Target, type II toxin-antitoxin system HicB family antitoxin (bacterial): MNLIIEIEQEEDGRWIAEVPDIPGALAYGHTREEAIARVKALSLRVIAERMENGEAVPEMNDVFSVTA

Starting antibody Fv, with heavy (HC) and light (LC) chains each numbered sequentially: VH: EVQLVESGAEVKKPGASVKVSCKASGYTFTKYRIHWVRQAPGQRLEWMGWIKPKSGEAKYSQKFQDRVTITRDTSASTAYMELSSLRSEDTAIYYCARGLAVWSKDDDPDDDDFRHYWGQGTLVTVSS VL: QSALTQPASVSGSPGQSITISCTGTSSAGGAYYKVSWFQQHPGKAPKLMLYDVSTRASGVSSRFSGSKSGNTASLTISGLQAEDEADYYCSSGLSRDNLVFGGGTKLTVL

In silico complex, binder last:
């Protein structure tokens, strides 16, 4: 799984992080690390909801292994 | 107190251009993006674009990008929106706004960085 | 840009509760986690009422609440009052460069 995080410092000094492959996945932070952590958390919540609704989430194909 | 004061109402003919101004006060003009949003009578709000006042970088909605230009004058703390090739469908109230970011629960609602501020709106009427 | 779909109108009597829905199209994603609601009285600029689905903006009455389920966000107004009669818009963003607004819902208090 490889979700790209785009990050930028706004003119007011805040950081904005975005995951383009998940529409609406963006978050602000007072530090670069905070913005990254927040957008990761939002992205995981979106992914979890998609899975619960039976949607395919190919981004997670390599995260879990099912053994027989 | 943060204020955005827009220029007065305009009446235009089809094919003309209009330039609406938005003068900011009460904060450092260059810190925050200015958005332009319009609303035709009985219609939804339409986002037109934004400008970063410090750099002058602007982005436009695809619907408007061929006809809209957003600029600013930092020495006057003023943003401008110019819409060209006007048609009757462009009759609307045009708003400038600071702080139209999408927020999460982790944002501080009392932080000035997250507050919305709107201009009073400028009515542009396009009639033959 | 994807539309956010709202009913054109909703009505209720003073003291009742009403709910306004805001449904995204087939897009999945974070837009439904970060829905804002605006109130607009005639001739006035929109006023932010809720953000992040359910967080009330400063000074907004607790009669206004928000929720989401799947790709549908909801604004609920309890204890309807005459001043609640206005247009209501949901909003979200697909990216930092793309803001979208719903079509708006006219609330009538009868």
């Amino acid at each position: 799984m490889n979700l790209i995080i785009e990050i930028e410092q706004e003119e007011d000094g805040r950081w904005i992080a975005e995951v383009p492959d998940i529409p609406g996945a963006l978050a602000y932070g007072h530090t670069r690390e905070e913005a990254i952590a927040r957008v990761k958390a939002l992205s995981l919540r979106v992914i979890a909801e998609r899975m619960e609704n039976g949607e395919a989430v190919p981004e997670m194909n390599d995260v879990f292994s099912v053994t027989a | 107190e943060v204020q955005l004061v827009e220029s007065g109402a305009e009446v235009k003919k089809p094919g003309a251009s209009v330039k609406v101004s938005c003068k900011a006060s009460g904060y450092t003009f260059t810190k925050y993006r200015i958005h332009w949003v319009r609303q035709a009578p009985g219609q939804r709000l339409e986002w037109m674009g934004w400008i970063k006042p410090k750099s002058g970088e602007a982005k436009y909605s695809q619907k408007f990008q061929d006809r809209v230009t957003i600029t600013r004058d930092t020495s006057a703390s003023t943003a401008y929106m110019e819409l060209s090739s006007l048609r009757s469908e462009d009759t609307a109230i045009y708003y400038c706004a600071r702080g139209l970011a999408v927020w999460s629960k982790d944002d501080d609602p009392d932080d000035d960085d997250f507050r919305h501020y709107w201009g009073q709106g400028t009515l542009v009427t396009v009639s033959s | 840009q994807s539309a956010l779909t709202q009913p054109a109108s909703v009505s209720g009597s003073p003291g009742q509760s009403i709910t306004i829905s805001c449904t995204g199209t087939s897009s999945a994603g974070g837009a439904y986690y970060k829905v804002s609601w605006f109130q607009q009285h005639p001739g006035k600029a929109p006023k932010l009422m809720l953000y992040d689905v359910s967080t009330r903006a400063s000074g907004v009455s607790s009669r206004f609440s928000g929720s989401k389920s799947g790709n549908t966000a909801s604004l609920t107004i309890s204890g309807l009052q005459a001043e609640d009669e206005a247009d209501y818009y949901c909003s979200s963003g697909l990216s930092r460069d793309n803001l979208v607004f719903g079509g708006g819902t006219k609330l009538t208090v009868l």

All structures and binding outcomes here are computed predictions, not measurements.

## Variant 1

Next to the starting baseline, the variant with HC p.Tyr32His, HC p.Asp113Asn and LC p.Leu94Val is predicted to bind about equally well. HC position 32 loosens against target Asp12, while HC Asn113 settles against target Arg14, possibly offsetting it. LC Val94 keeps the hydrogen bond to target Gly24, which joins backbones and needs no particular side chain. The baseline stays.

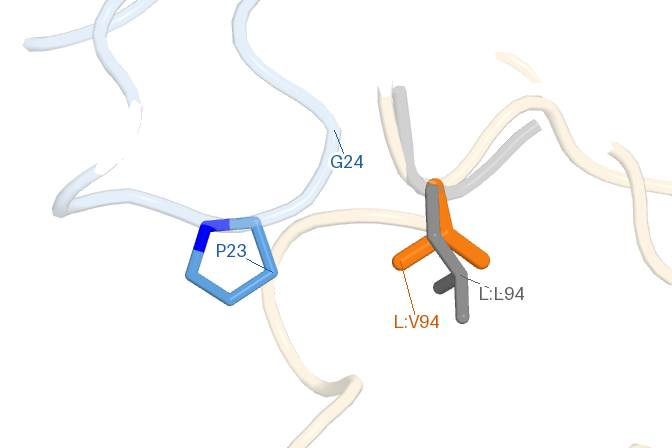
LC p.Leu94Val near target Pro23 and Gly24, with the old side chain gray, the new one orange and target residues blue. Here and below, any dashes link polar atoms that lie close in one sampled model; the text counts only contacts that most of the models share.

## Variant 2

Given HC p.Arg33Ser and LC p.Gly29Tyr, the model expects greatly diminished binding. No reliable pose emerges, so explanations rest on the old contacts. Serine cannot replace the salt bridge from HC Arg33 to target Glu10, and tyrosine may crowd a spot where LC Gly29 only grazes target Pro23 and Val46. Neither is kept.

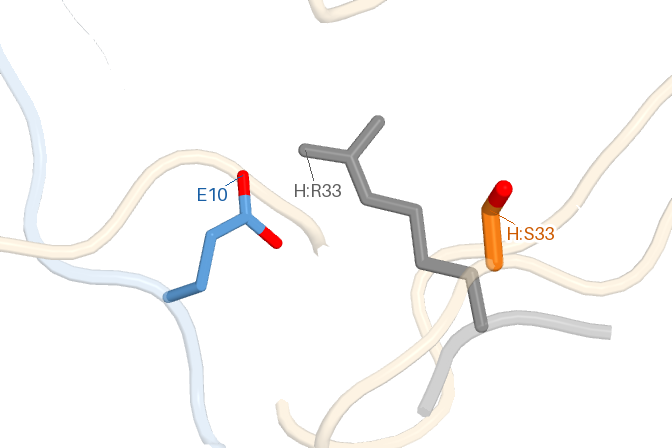
HC p.Arg33Ser near target Glu10, overlaid on the earlier pose.

## Variant 3

With HC p.Phe114Tyr, LC p.Tyr33Arg and LC p.Leu94Ile, predicted binding deteriorates, and the baseline stands. The model cannot place this variant confidently. LC Tyr33 normally lies against Leu42, Arg45, Val46 and Glu49 of a target helix, hydrogen bonding to Glu49 and the Arg45 backbone. Charged arginine plausibly suits this partly hydrophobic patch poorly, though the milder substitutions beside target Arg14 and Gly24 may contribute.

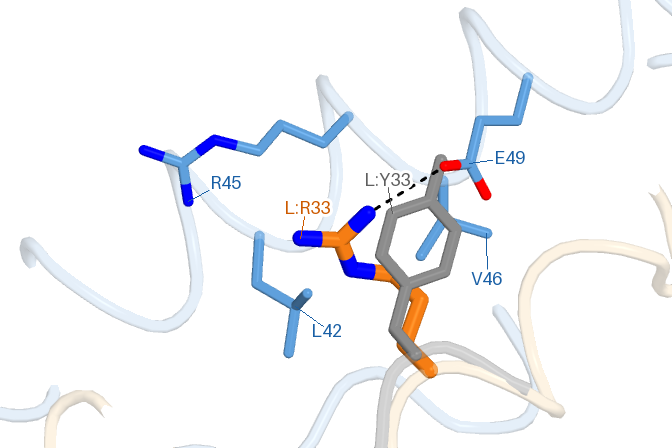
LC p.Tyr33Arg with target Leu42, Arg45, Val46 and Glu49.

## Variant 4

Compared with the baseline, the HC p.Asp111Glu, LC p.Leu94Tyr and LC p.Arg96Thr variant is predicted to bind far worse, and is dropped. Its pose is uncertain. LC Arg96 in CDR-L3 forms salt bridges with Glu6, Glu8 and Glu18 on the target's strands, which short, neutral threonine cannot do. That is the likeliest cause, although LC Tyr94 also adds bulk near target Gly24. HC Asp111 has no stable contact to lose.

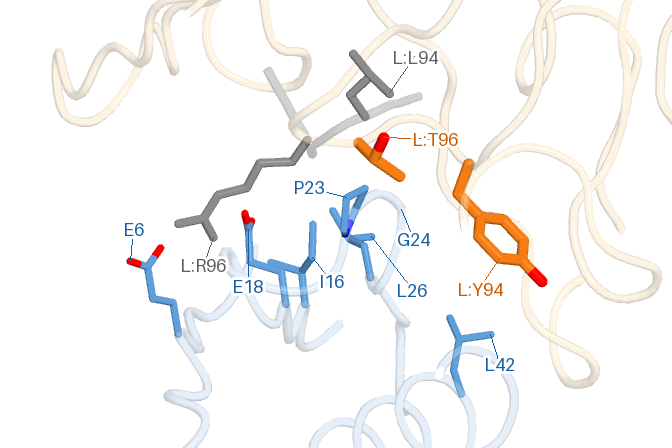
LC p.Arg96Thr and p.Leu94Tyr with target Glu6, Ile16, Glu18 and Gly24.

## Variant 5

Given HC p.Lys52Ala and LC p.Gly29Ile, the model expects diminished binding and finds no dependable pose. Alanine removes the CDR-H2 lysine that pairs with target Glu8 and rests against Glu11. The lost charge is a plausible cause, but the larger side chain at LC 29 is not tested separately. The baseline is unchanged.

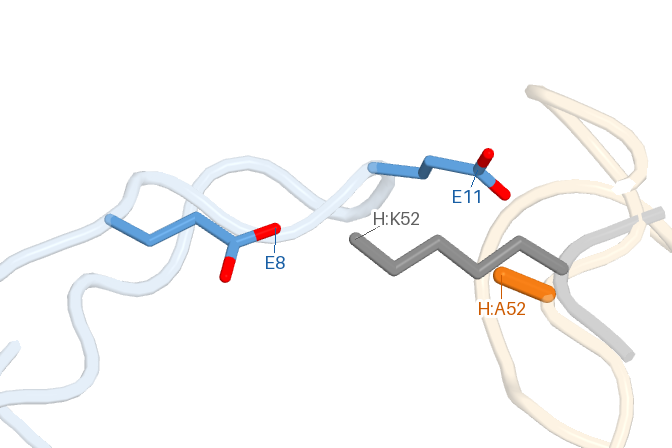
HC p.Lys52Ala near target Glu8 and Glu11, overlaid on the earlier pose.

## Variant 6

With HC p.Lys54Ala and LC p.Gly30Arg, predicted binding deteriorates sharply, so neither carries forward. No convincing pose is found. LC Gly30 sits close enough to target Pro23 for their backbones to hydrogen bond, so arginine may not fit. Alanine also removes the HC lysine lying against target Glu11.

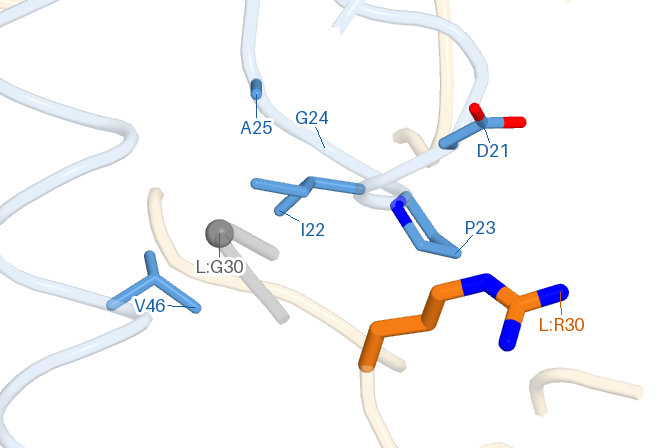
LC p.Gly30Arg near target Pro23, Gly24, Ala25 and Val46, overlaid on the earlier pose.

## Variant 7

Next to the baseline, the HC p.Ala101Leu, p.Phe114Leu and p.Arg115Gln variant is predicted to bind better. In CDR-H3, HC Leu101 offers target Tyr28 more hydrophobic surface than alanine does. HC 114 loses its contact with target Arg14, and HC 115 makes no lasting contact either way. HC Trp103 now meets target Arg14 and Tyr28, and HC Arg33 gains a salt bridge to target Glu8, so the benefit may come from the loop resettling. All three substitutions enter the baseline.

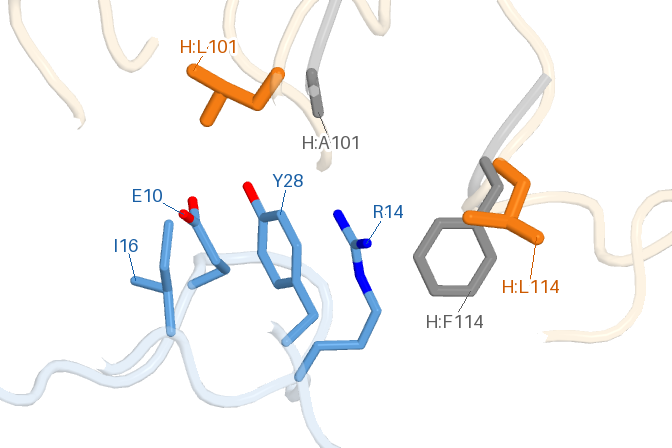
HC p.Ala101Leu and p.Phe114Leu with target Glu10, Arg14, Ile16 and Tyr28.

## Variant 8

Given LC p.Gly30Ala and p.Tyr32Leu, the model expects improved binding. LC Gly30 only skims the target in the current baseline, whereas alanine nestles against target Gly24, Ala25 and Leu42 and restores the backbone hydrogen bond to Pro23. Its methyl group seems to fill a small gap. LC 32 has no persistent contact before or after, but could act indirectly. HC Leu101 slips from target Tyr28. This variant becomes the baseline.

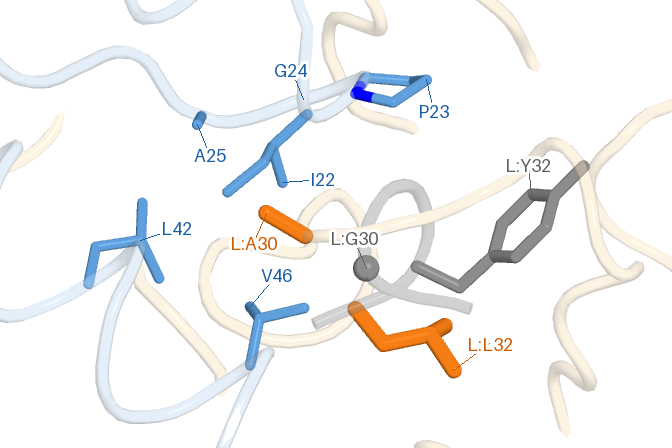
LC p.Gly30Ala and p.Tyr32Leu with target Pro23, Gly24, Ala25 and Leu42.

## Variant 9

With HC p.Asp113Glu and LC p.Arg96Trp, predicted binding deteriorates greatly, and both are discarded. LC Trp96 still lies against target Ile16 and Glu18, but the salt bridges to Glu6, Glu8 and Glu18 vanish and the pose shifts. Since HC 113 stays clear of the target, the likely lesson is that bulk cannot replace charge at this acidic cluster.

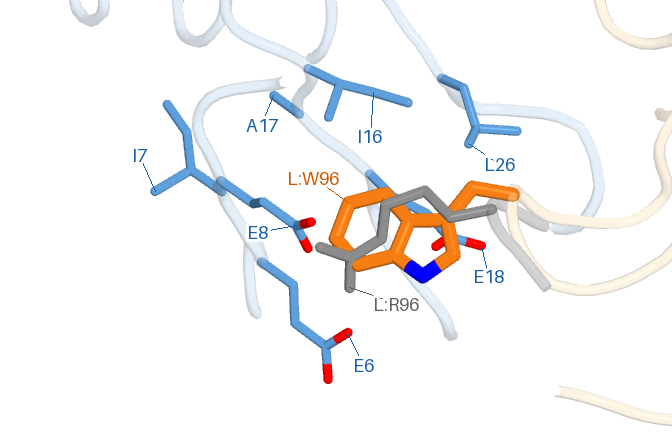
LC p.Arg96Trp with target Glu6, Glu8, Ile16 and Glu18.

## Variant 10

Against the baseline, the LC p.Gly29Val and p.Ala30Gly variant is predicted to bind about equally well. Returning to glycine gives up the snug fit of LC Ala30 and its bond to target Pro23, while LC Val29 reaches target Glu49. The changes may cancel out. The baseline is retained.

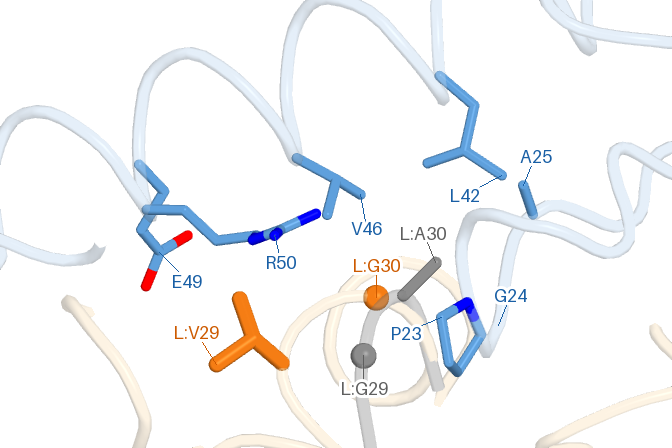
LC p.Ala30Gly and p.Gly29Val with target Pro23, Gly24, Leu42 and Glu49.

## Variant 11

Given LC p.Ser27Val, p.Ala31Pro and p.Tyr33Leu, the model expects diminished binding. LC Leu33 still covers target Leu42, Arg45 and Val46 but, lacking a hydroxyl, loses the hydrogen bonds to Glu49 and the Arg45 backbone. LC 27 and 31 have little contact, yet LC Ala30 pulls away from target Pro23, Gly24 and Ala25, perhaps because proline reshapes CDR-L1. None is adopted.

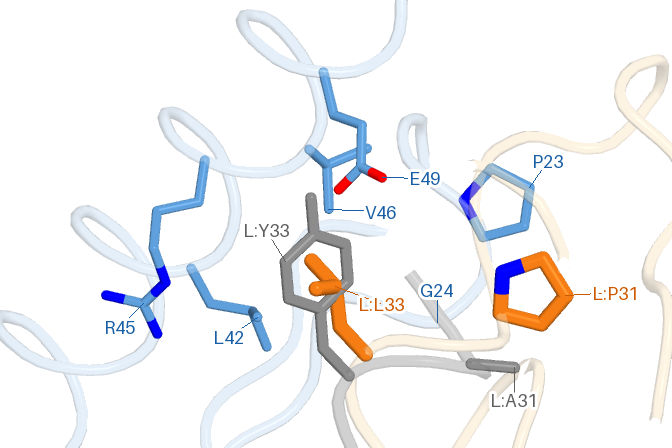
LC p.Tyr33Leu and p.Ala31Pro with target Pro23, Leu42, Arg45, Val46 and Glu49.

## Variant 12

With LC p.Tyr33Trp and p.Arg96Asn, predicted binding deteriorates severely, leaving the baseline in place. The model settles on no trustworthy pose. Asparagine lacks the charge to pair with the target's glutamates, while tryptophan is larger than tyrosine and has no hydroxyl for target Glu49. Either could be responsible.

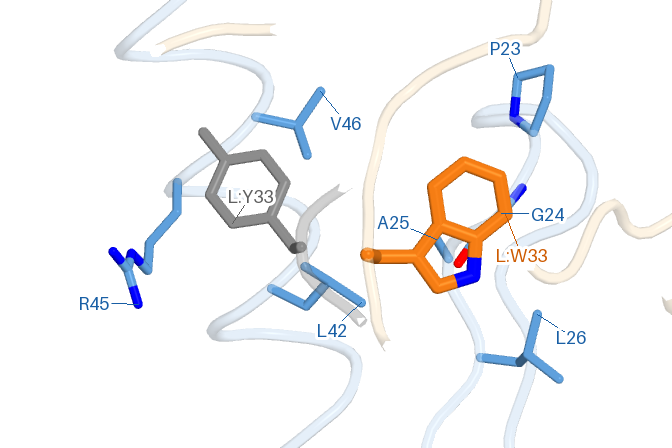
LC p.Tyr33Trp near target Leu42, Arg45 and Val46, overlaid on the earlier pose.

## Variant 13

Next to the baseline, the HC p.Leu101Met, LC p.Gly29Val and LC p.Gly93Ala variant is predicted to bind better. Flexible HC Met101 rests on target Tyr28, which leucine only brushes, and LC Val29 meets target Val46. LC 93 remains marginal near target Gly24 and Leu26. HC Lys54 gains a salt bridge to target Glu11, although LC Ala30 and Tyr33 lose their hydrogen bonds to the target backbone. Better hydrophobic packing may outweigh those losses, but no substitution can be credited alone. All three join the baseline.

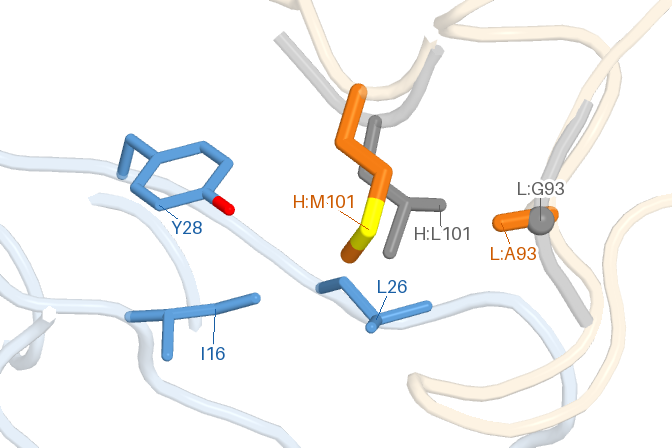
HC p.Leu101Met and LC p.Gly93Ala with target Ile16, Leu26 and Tyr28.

## Variant 14

Given HC p.Lys52Arg, LC p.Tyr33Thr and LC p.Leu94Gln, the model expects greatly diminished binding. Small LC Thr33 keeps target Leu42 but loses Arg45, Val46 and Glu49, probably the main cost. LC Gln94 preserves the backbone bond to target Gly24. HC Arg52 adds a salt bridge to target Glu10, but HC Arg33 and Lys54 lose theirs to target Glu8 and Glu11, respectively. The baseline stays.

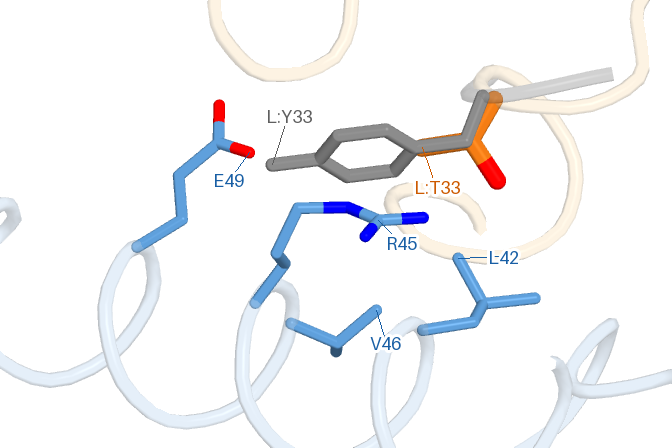
LC p.Tyr33Thr with target Leu42, Arg45, Val46 and Glu49.

## Variant 15

With HC p.Met101Pro and p.Trp103Leu, predicted binding deteriorates, and neither is kept. HC Pro101 loses target Tyr28, while HC Leu103 still touches target Leu26 and Tyr28 with a smaller side chain. The hydrogen bonds from HC Ser104 to target Arg38 and from HC Asp107 to target His30 also disappear, suggesting a distorted CDR-H3.

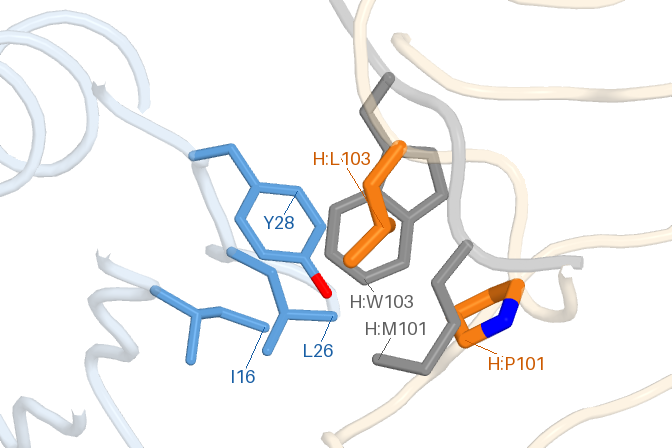
HC p.Trp103Leu and p.Met101Pro with target Ile16, Leu26 and Tyr28.

## What the predictions favor

The best design is variant 13, predicted to bind far better than the start, with moderate confidence in its interface. It carries HC p.Ala101Met, p.Phe114Leu and p.Arg115Gln, plus LC p.Gly29Val, p.Gly30Ala, p.Tyr32Leu and p.Gly93Ala.

Final sequence: VH: EVQLVESGAEVKKPGASVKVSCKASGYTFTKYRIHWVRQAPGQRLEWMGWIKPKSGEAKYSQKFQDRVTITRDTSASTAYMELSSLRSEDTAIYYCARGLMVWSKDDDPDDDDLQHYWGQGTLVTVSS VL: QSALTQPASVSGSPGQSITISCTGTSSAVAALYKVSWFQQHPGKAPKLMLYDVSTRASGVSSRFSGSKSGNTASLTISGLQAEDEADYYCSSALSRDNLVFGGGTKLTVL

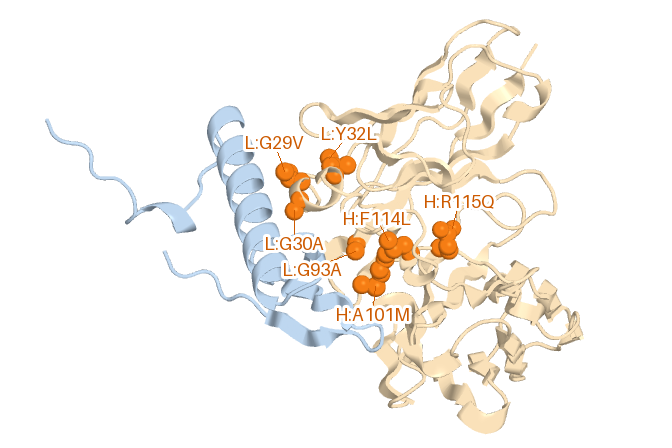
The final complex, with the target pale blue, the binder pale orange and side chains that differ from the start as orange spheres.

The predictions favor positive charge facing the target's acidic strands and loop: LC Arg96 for Glu6, Glu8 and Glu18, and HC Arg33, Lys52 and Lys54 for Glu8, Glu10 and Glu11. On the target helix they favor LC Tyr33, whose ring covers Leu42, Arg45 and Val46 while its hydroxyl reaches Glu49.

Target Leu26 and Tyr28 appear to suit sizeable hydrophobic partners such as HC Met101 and Trp103, and target Val46, Gly24 and Ala25 suit compact ones such as LC Val29 and Ala30. LC 94 binds through its backbone and tolerates valine.

Although substitutions are only tested in combination, the predictions argue against neutralizing those basic residues, replacing LC Tyr33, putting bulky side chains at LC 29 or 30, and introducing proline at HC 101 or LC 31.